Substitutions in a helical minibinder against an Ig-like domain

The target, an Ig-like domain-containing protein: IGKAGTAKEVITRTVKVTNVGRPSMAEDRSTVTAATGMTVTPASASVVKGQSTTLTVAFQPEGVTDKSFRAVSADKTKATVSVSGMTITVNGVAAGKVNIPVVSSNGEFAAVAEITVTAS

The starting binder: GESYKEDYELFKEFVKTFIKALKEGKFKNRKNSEKRSRAVRLLKTMMDFLEWFQDNLENGEDYEAYEEMFESAYREFRRLLR

Backbone model:
Amino acid sequence: IGKAGTAKEVITRTVKVTNVGRPSMAEDRSTVTAATGMTVTPASASVVKGQSTTLTVAFQPEGVTDKSFRAVSADKTKATVSVSGMTITVNGVAAGKVNIPVVSSNGEFAAVAEITVTAS
Amino acid sequence: GESYKEDYELFKEFVKTFIKALKEGKFKNRKNSEKRSRAVRLLKTMMDFLEWFQDNLENGEDYEAYEEMFESAYREFRRLLR
């Protein structure tokens, strides 16, 4: 435990090292608009088993070219998901809490929504 | 379980590779500043999924969901540094 450092500790130190250099202010002239963020809204929601709710994925800023992403249910016995466009539909299966991890297709942005499935 | 241990070892190799790239000066010039920013976001994604898995270890969640997303970010980071 802790002798080599935790994964979180190692990542934090690595990020600090990469950020000590001067920020680049040069802008590329590509026709591609790169995302600076991804959000999933709402960050938490409830759904009665047998019913559905939706989550909306958005990329920042407006005009981002690559808006592709993946979403999965972390426990399909509690909730299942399907994706259409920028909407994730969450189907309640059995009572309990379950996370819906979401990642942009290029891997640069991640989010988790927490779903509470209720019995009634 | 066992998949989490494998991902932690993979993550340690990932960080070792990143540190090596820093030492070889792969982030020195202006065209590499975008690579640094993308690398930081990819590392954050990997860290976020490991942390989310650790926070939910006792909840019976399917680690494979988190593992696939962690590995996706790892592959993109490797492509970025090639």

The site centres on target strands bearing Val72, Pro101, Val103 and Ala110 to Val112, bordered by Arg70, the Ala74 loop and the loop from Ser105 to Glu108. The binder lays its second and third helices across this surface, while its first meets the target's N-terminal region. All structures and effects on binding described here come from computation, not experiment.

1. Under F18D and R38M, the predicted interface becomes far weaker, and no reliable pose emerges. In the starting binder, Phe18 rests against target Thr14 and Thr18, and Arg38 forms a salt bridge with target Glu108. Aspartate puts charge where a ring lay, and methionine cannot make the ion pair, so either could be responsible.

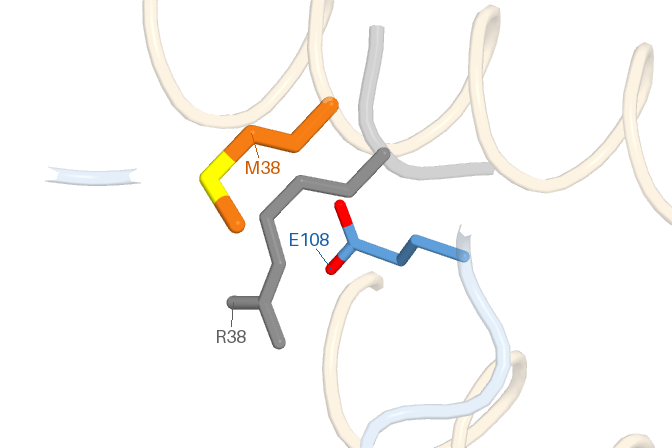
R38M beside target Glu108, overlaid on the earlier pose, with the old side chain gray, the new one orange and target residues blue. The close-ups each come from a single predicted structure, whose polar contacts are dashed; the discussion ignores those that don't recur across predictions.

2. With E34K and E68I installed, the design is expected to be a much inferior binder, with no dependable placement. Binder Glu34 only grazes target Asp28, whereas Glu68, on helix 3, pairs with target Arg70. Losing that salt bridge is the likelier cost, though the substitutions are not separated.

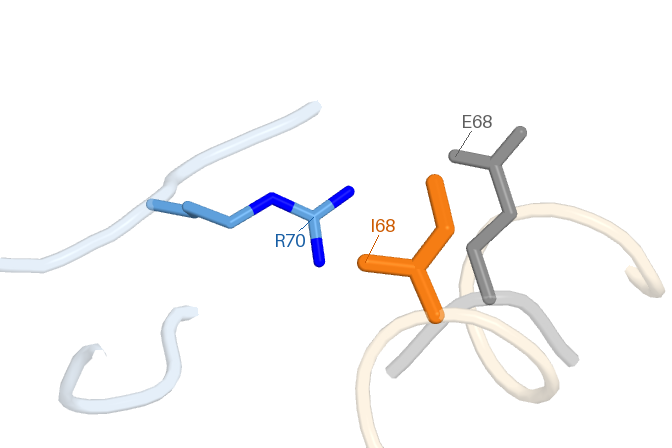
E68I beside target Arg70, overlaid on the earlier pose.

3. For E61A with E76I, binding is expected to fall sharply, and the pose is again uncertain. From the loop before helix 3, binder Glu61 touches target Ala74 and hydrogen-bonds to Asn99, including its backbone; binder Glu76 lies against target Asn106. Alanine cannot make those hydrogen bonds, and isoleucine may suit the polar asparagine poorly.

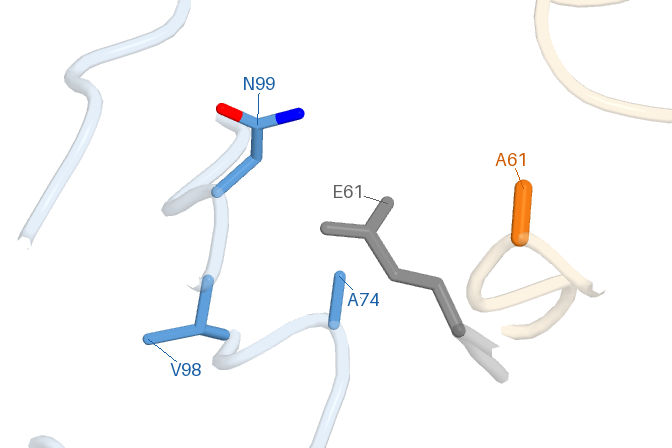
E61A with target Ala74, Val98 and Asn99, overlaid on the earlier pose.

4. R30P, F49I and E76R give a predicted affinity about level with the current lead, which stays. The pose shifts. Binder Ile49 keeps target Val103 but lacks phenylalanine's reach to Pro101 and Ala110, Arg76 still meets target Asn106, and Pro30 makes no lasting contact. New interactions, including a salt bridge from binder Asp7 to target Lys8, may offset the losses.

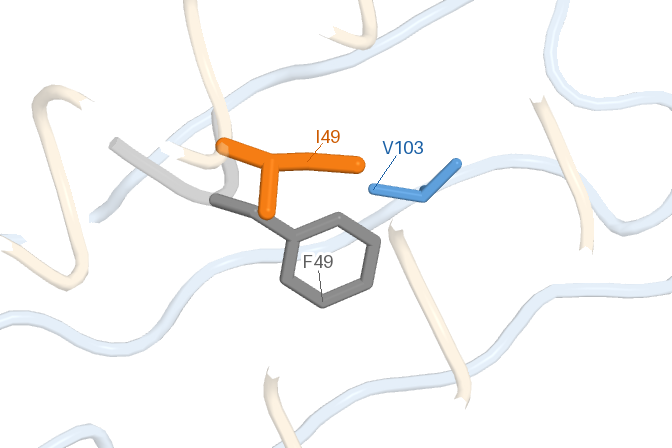
F49I beside target Val103, with the old binder overlaid on the new pose.

5. Under R30I, E61L and D62I, the modelled interface becomes weaker, and the binder docks differently. Its Glu61 hydrogen bonds to target Asn99 disappear, as does the backbone bond between its Asp62 and target Ala74. Leu61 merely brushes target Ile1 and Lys3, and neither isoleucine finds a steady partner. The loop's polar contacts may help set the starting orientation.

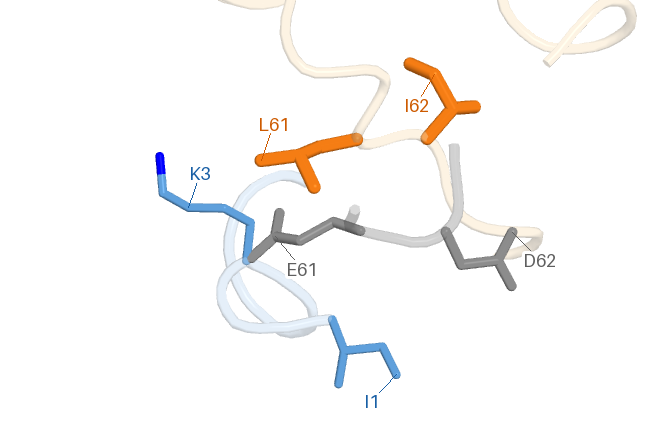
E61L and D62I with target Ile1 and Lys3, the old binder overlaid on the new pose.

6. With R41K, L42F and S72N installed, the prediction is a far poorer binder without a trustworthy pose. On binder helix 2, Arg41 pairs with target Glu108 and leans on Phe109, while Leu42 fits against Gly107 and Glu108. Lysine keeps the charge but shortens the reach, and phenylalanine may crowd the loop. Binder Ser72 only skims target Arg70, but asparagine there cannot be excluded as a cause.

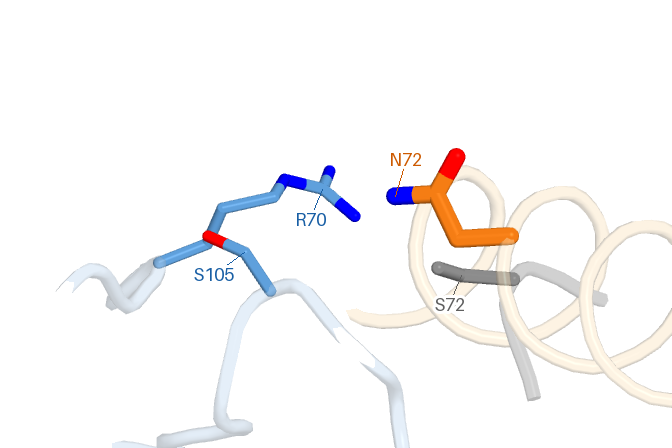
S72N with target Arg70 and Ser105, overlaid on the earlier pose.

7. For Y8F with D62I, binding is expected to drop steeply, and the model cannot settle the complex. Binder Tyr8 has only a glancing contact with target Ala7. Asp62 bonds to target Ala74 through its backbone, which isoleucine retains, so the contacts offer no direct explanation. A branched side chain might distort the binder's loop.

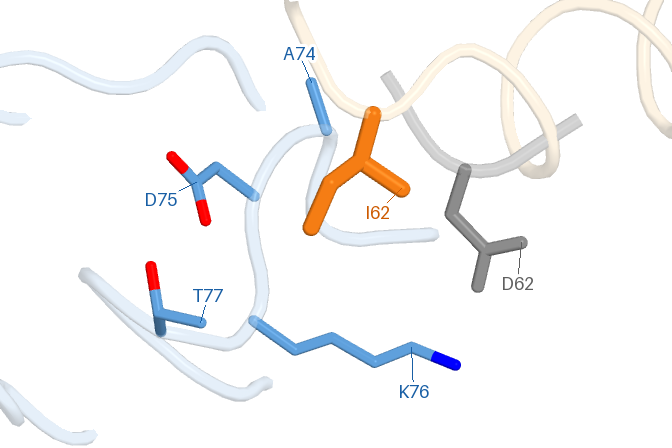
D62I with target Ala74, Asp75, Lys76 and Thr77.

8. R30P, L42I and T45S raise the predicted affinity, and this variant becomes the current lead. Binder Thr45 hydrogen-bonds to the backbone of target Gly107 and Glu108; Ser45 keeps both bonds and adds the Phe109 backbone. Shedding the methyl group may let the hydroxyl sit closer. Ile42 preserves leucine's contacts, and Pro30 loses arginine's faint touch on target Met25. The serine is an attractive explanation, but it is not isolated.

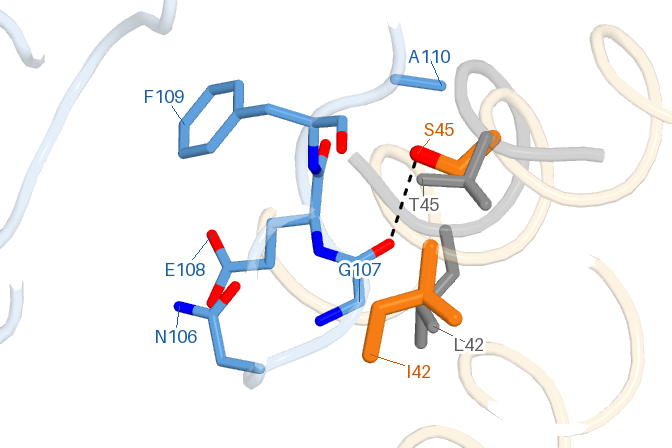
T45S and L42I against target Asn106 to Ala110, with the old binder overlaid on the new pose.

9. Under F27R, N56M and S72P, the predicted interface becomes much weaker, and the pose moves. Binder Arg27 loses the ring's contacts with target Thr18 and Asn19, while Met56 trades a faint contact with target Asn99 for Ala74 and Asp75. Pro72 gives up the hydrogen bond that serine makes to target Arg70 in the current lead, and probably strains helix 3.

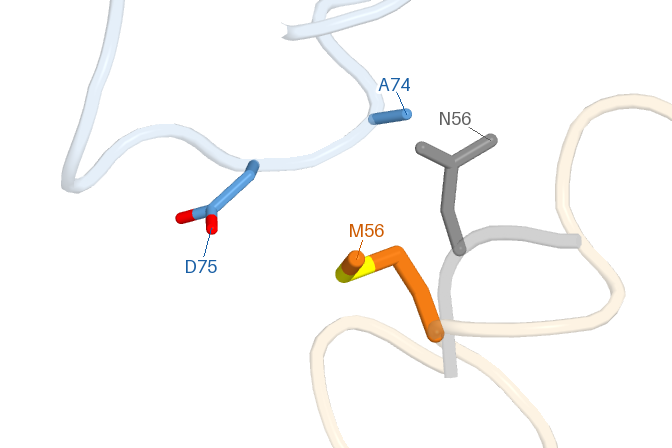
N56M beside target Ala74 and Asp75, with the old binder overlaid on the new pose.

10. With K31S and E61S installed, the binder is predicted to be markedly inferior. Binder position 31 has no stable target contact either way. Ser61 scarcely reaches target Ala74 and loses glutamate's hydrogen bond to the Asn99 backbone. This suggests that, in this pose, polarity is not enough without length.

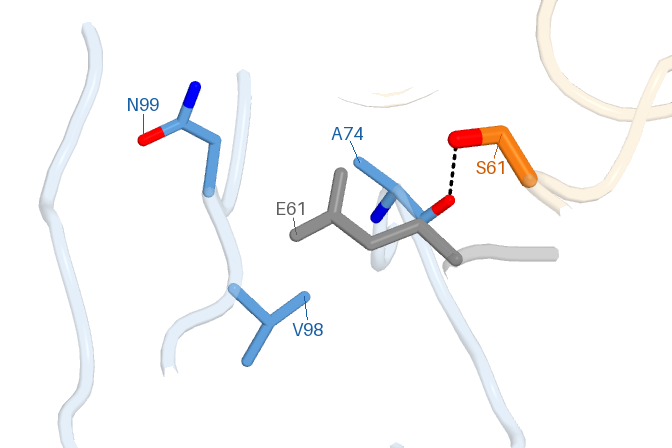
E61S with target Ala74, Val98 and Asn99.

11. For K31R, I42L and S45A, binding is expected to decrease greatly, with no credible pose. Binder position 31 lies off the interface, and Leu42 was accommodated in the starting design. Suspicion therefore falls on Ala45, which lacks the hydroxyl that bonds to the target backbone from Gly107 to Phe109.

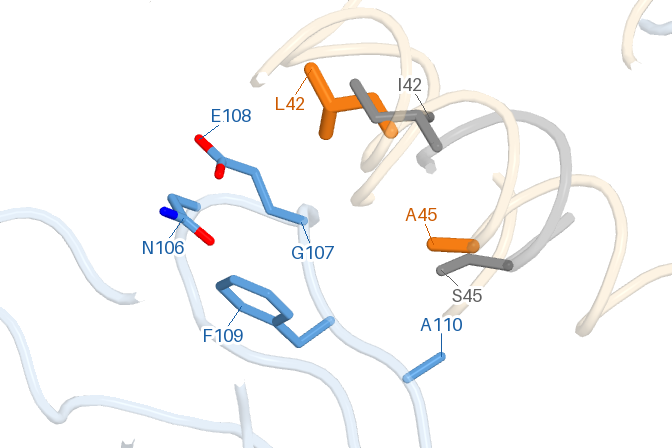
I42L and S45A against target Asn106 to Ala110.

12. D48M and Y66F leave the predicted affinity roughly matched to the current lead, and are not kept. Binder Asp48, on helix 2, hardly reaches target Ala110, whereas Met48 covers Ala110, Ala111 and Val112. As the pose shifts, Phe66 loses tyrosine's hydrogen bond to target Asn99 and its contacts with Ala74 and Pro101. A gain and a loss may be cancelling.

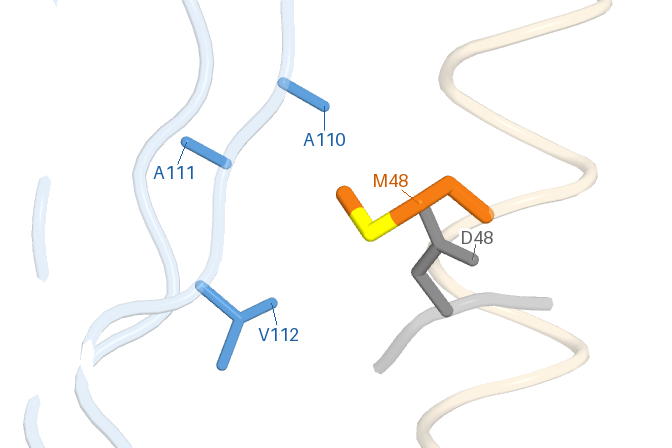
D48M against target Ala110, Ala111 and Val112.

13. Under S37L and D48Y, the predicted interface becomes stronger, and both join the current lead. Binder Tyr48 spreads over target Ala110, Ala111 and Val112, a nonpolar patch that should suit a ring better than a carboxylate. The pose adjusts, and binder Trp52 leaves the two alanines for target Asn99. Tyr66 keeps its hydrogen bond this time. Leu37 has no steady target contact, although it could help by stabilizing its helix.

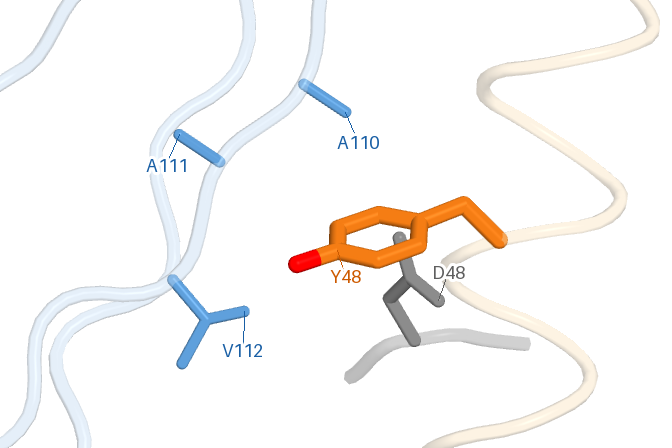
D48Y against target Ala110, Ala111 and Val112.

14. With F14L, N32M and Y74P installed, the design is expected to be a far inferior binder. Binder positions 14 and 32 make no lasting target contact before or after. Pro74 removes tyrosine's contact with target Val10 and probably disturbs helix 3. Consistent with that, the pose shifts and binder Tyr66 loses its bond to target Asn99.

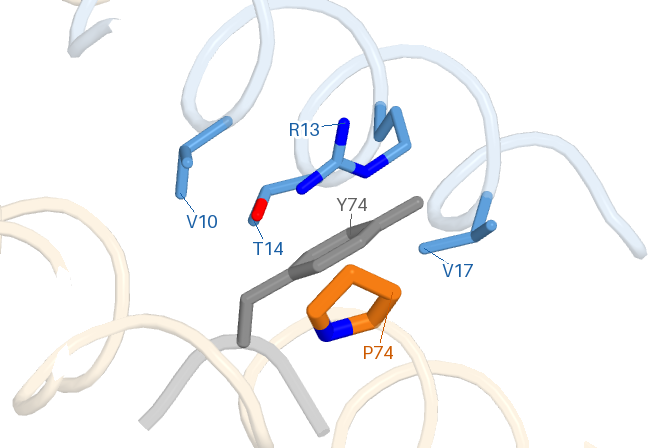
Y74P with target Val10, Arg13, Thr14 and Val17.

15. For K31Y, F53P and E64L, binding is expected to decrease. Binder Tyr31 gains a contact with target Pro23 in a shifted pose, while positions 53 and 64 stay clear of the target. The contacts do not account for the decline, but Pro53 may disrupt helix 2 right beside Trp52.

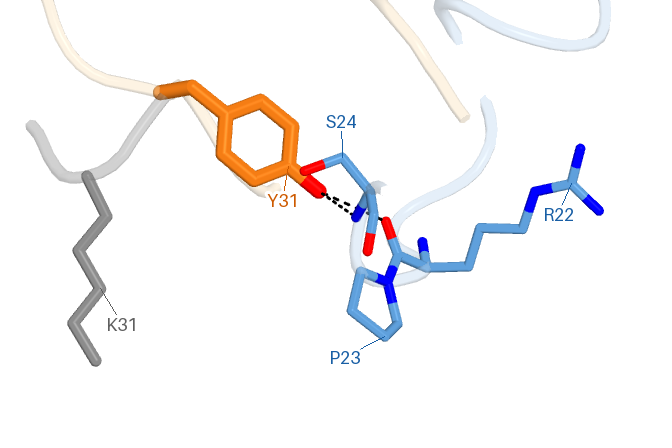
K31Y with target Arg22, Pro23 and Ser24, the old binder overlaid on the new pose.

16. E64D, F70Y and R78M lower the predicted affinity. Binder Asp64, like the glutamate, finds no partner, Tyr70 just grazes target Gly5, and Met78 removes a positive charge near target Arg13. That relief should help, so the contacts leave the result unexplained. Aspartate's poorer helix propensity or the added hydroxyl may cost the binder stability.

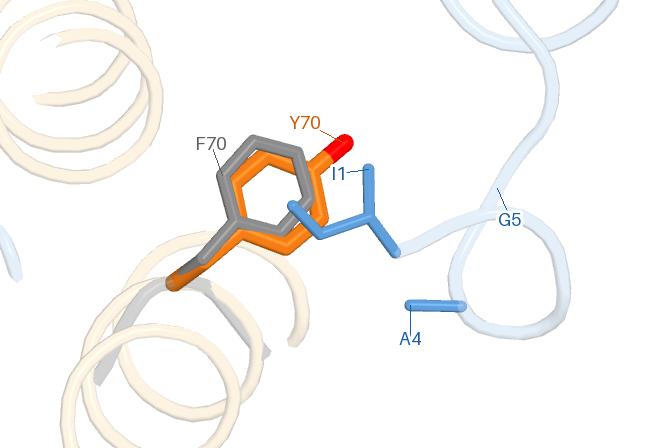
F70Y with target Ile1, Ala4 and Gly5, the old binder overlaid on the new pose.

17. Under D7T, N32M and L50I, the modelled interface becomes weaker. Binder Thr7 exchanges a slight contact with target Lys8 for Ile11, which Ile50 also reaches, and Met32 meets target Ser24. However, the pose shifts and binder Trp52 leaves target Asn99 while gaining Glu114. The added peripheral contacts may come at the expense of the central fit.

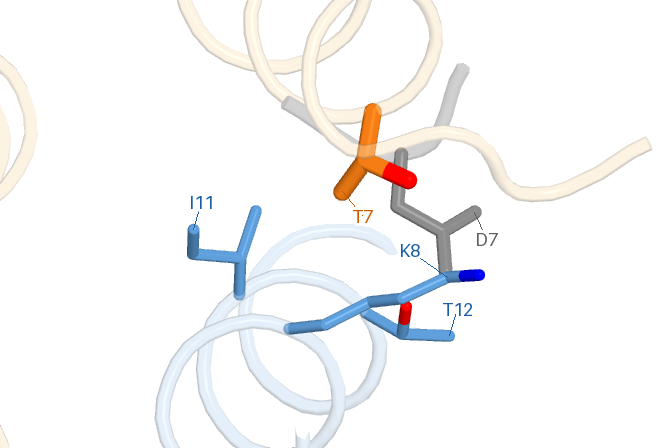
D7T with target Lys8, Ile11 and Thr12.

The best design comes from round 13 and carries R30P, S37L, L42I, T45S and D48Y. It is predicted to bind far better than the starting design, with a confidently modelled interface.

Its sequence: GESYKEDYELFKEFVKTFIKALKEGKFKNPKNSEKRLRAVRILKSMMYFLEWFQDNLENGEDYEAYEEMFESAYREFRRLLR

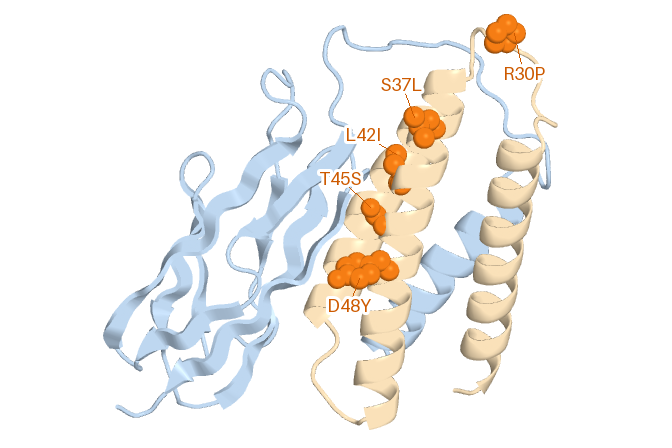
The final complex, with the target pale blue, the binder pale orange and side chains that differ from the start as orange spheres.

The predictions favor a binder that grips the target's Gly107 to Phe109 segment from helix 2, with arginines at 38 and 41 for Glu108, a compact aliphatic residue at 42 and a small hydroxyl at 45. Alongside, they favor broad nonpolar cover, with binder Tyr48 over target Ala110 to Val112, Trp52 at Asn99 and Val112, and Phe49 and Met69 around Val103, though isoleucine at 49 appears tolerable. On helix 3, binder Tyr66 supplies a hydrogen bond to target Asn99, and Glu68 and Ser72 engage Arg70.

Since substitutions come in groups, these assignments remain inferences. The models argue against prolines within the helices, removing the salt bridges or the hydroxyl at 45, and replacing binder Glu61 or Asp62 with short or nonpolar residues, even though Glu61 no longer makes a steady contact in the best design. They also discourage pursuing contacts at the rim at the cost of the fit on the target's strands.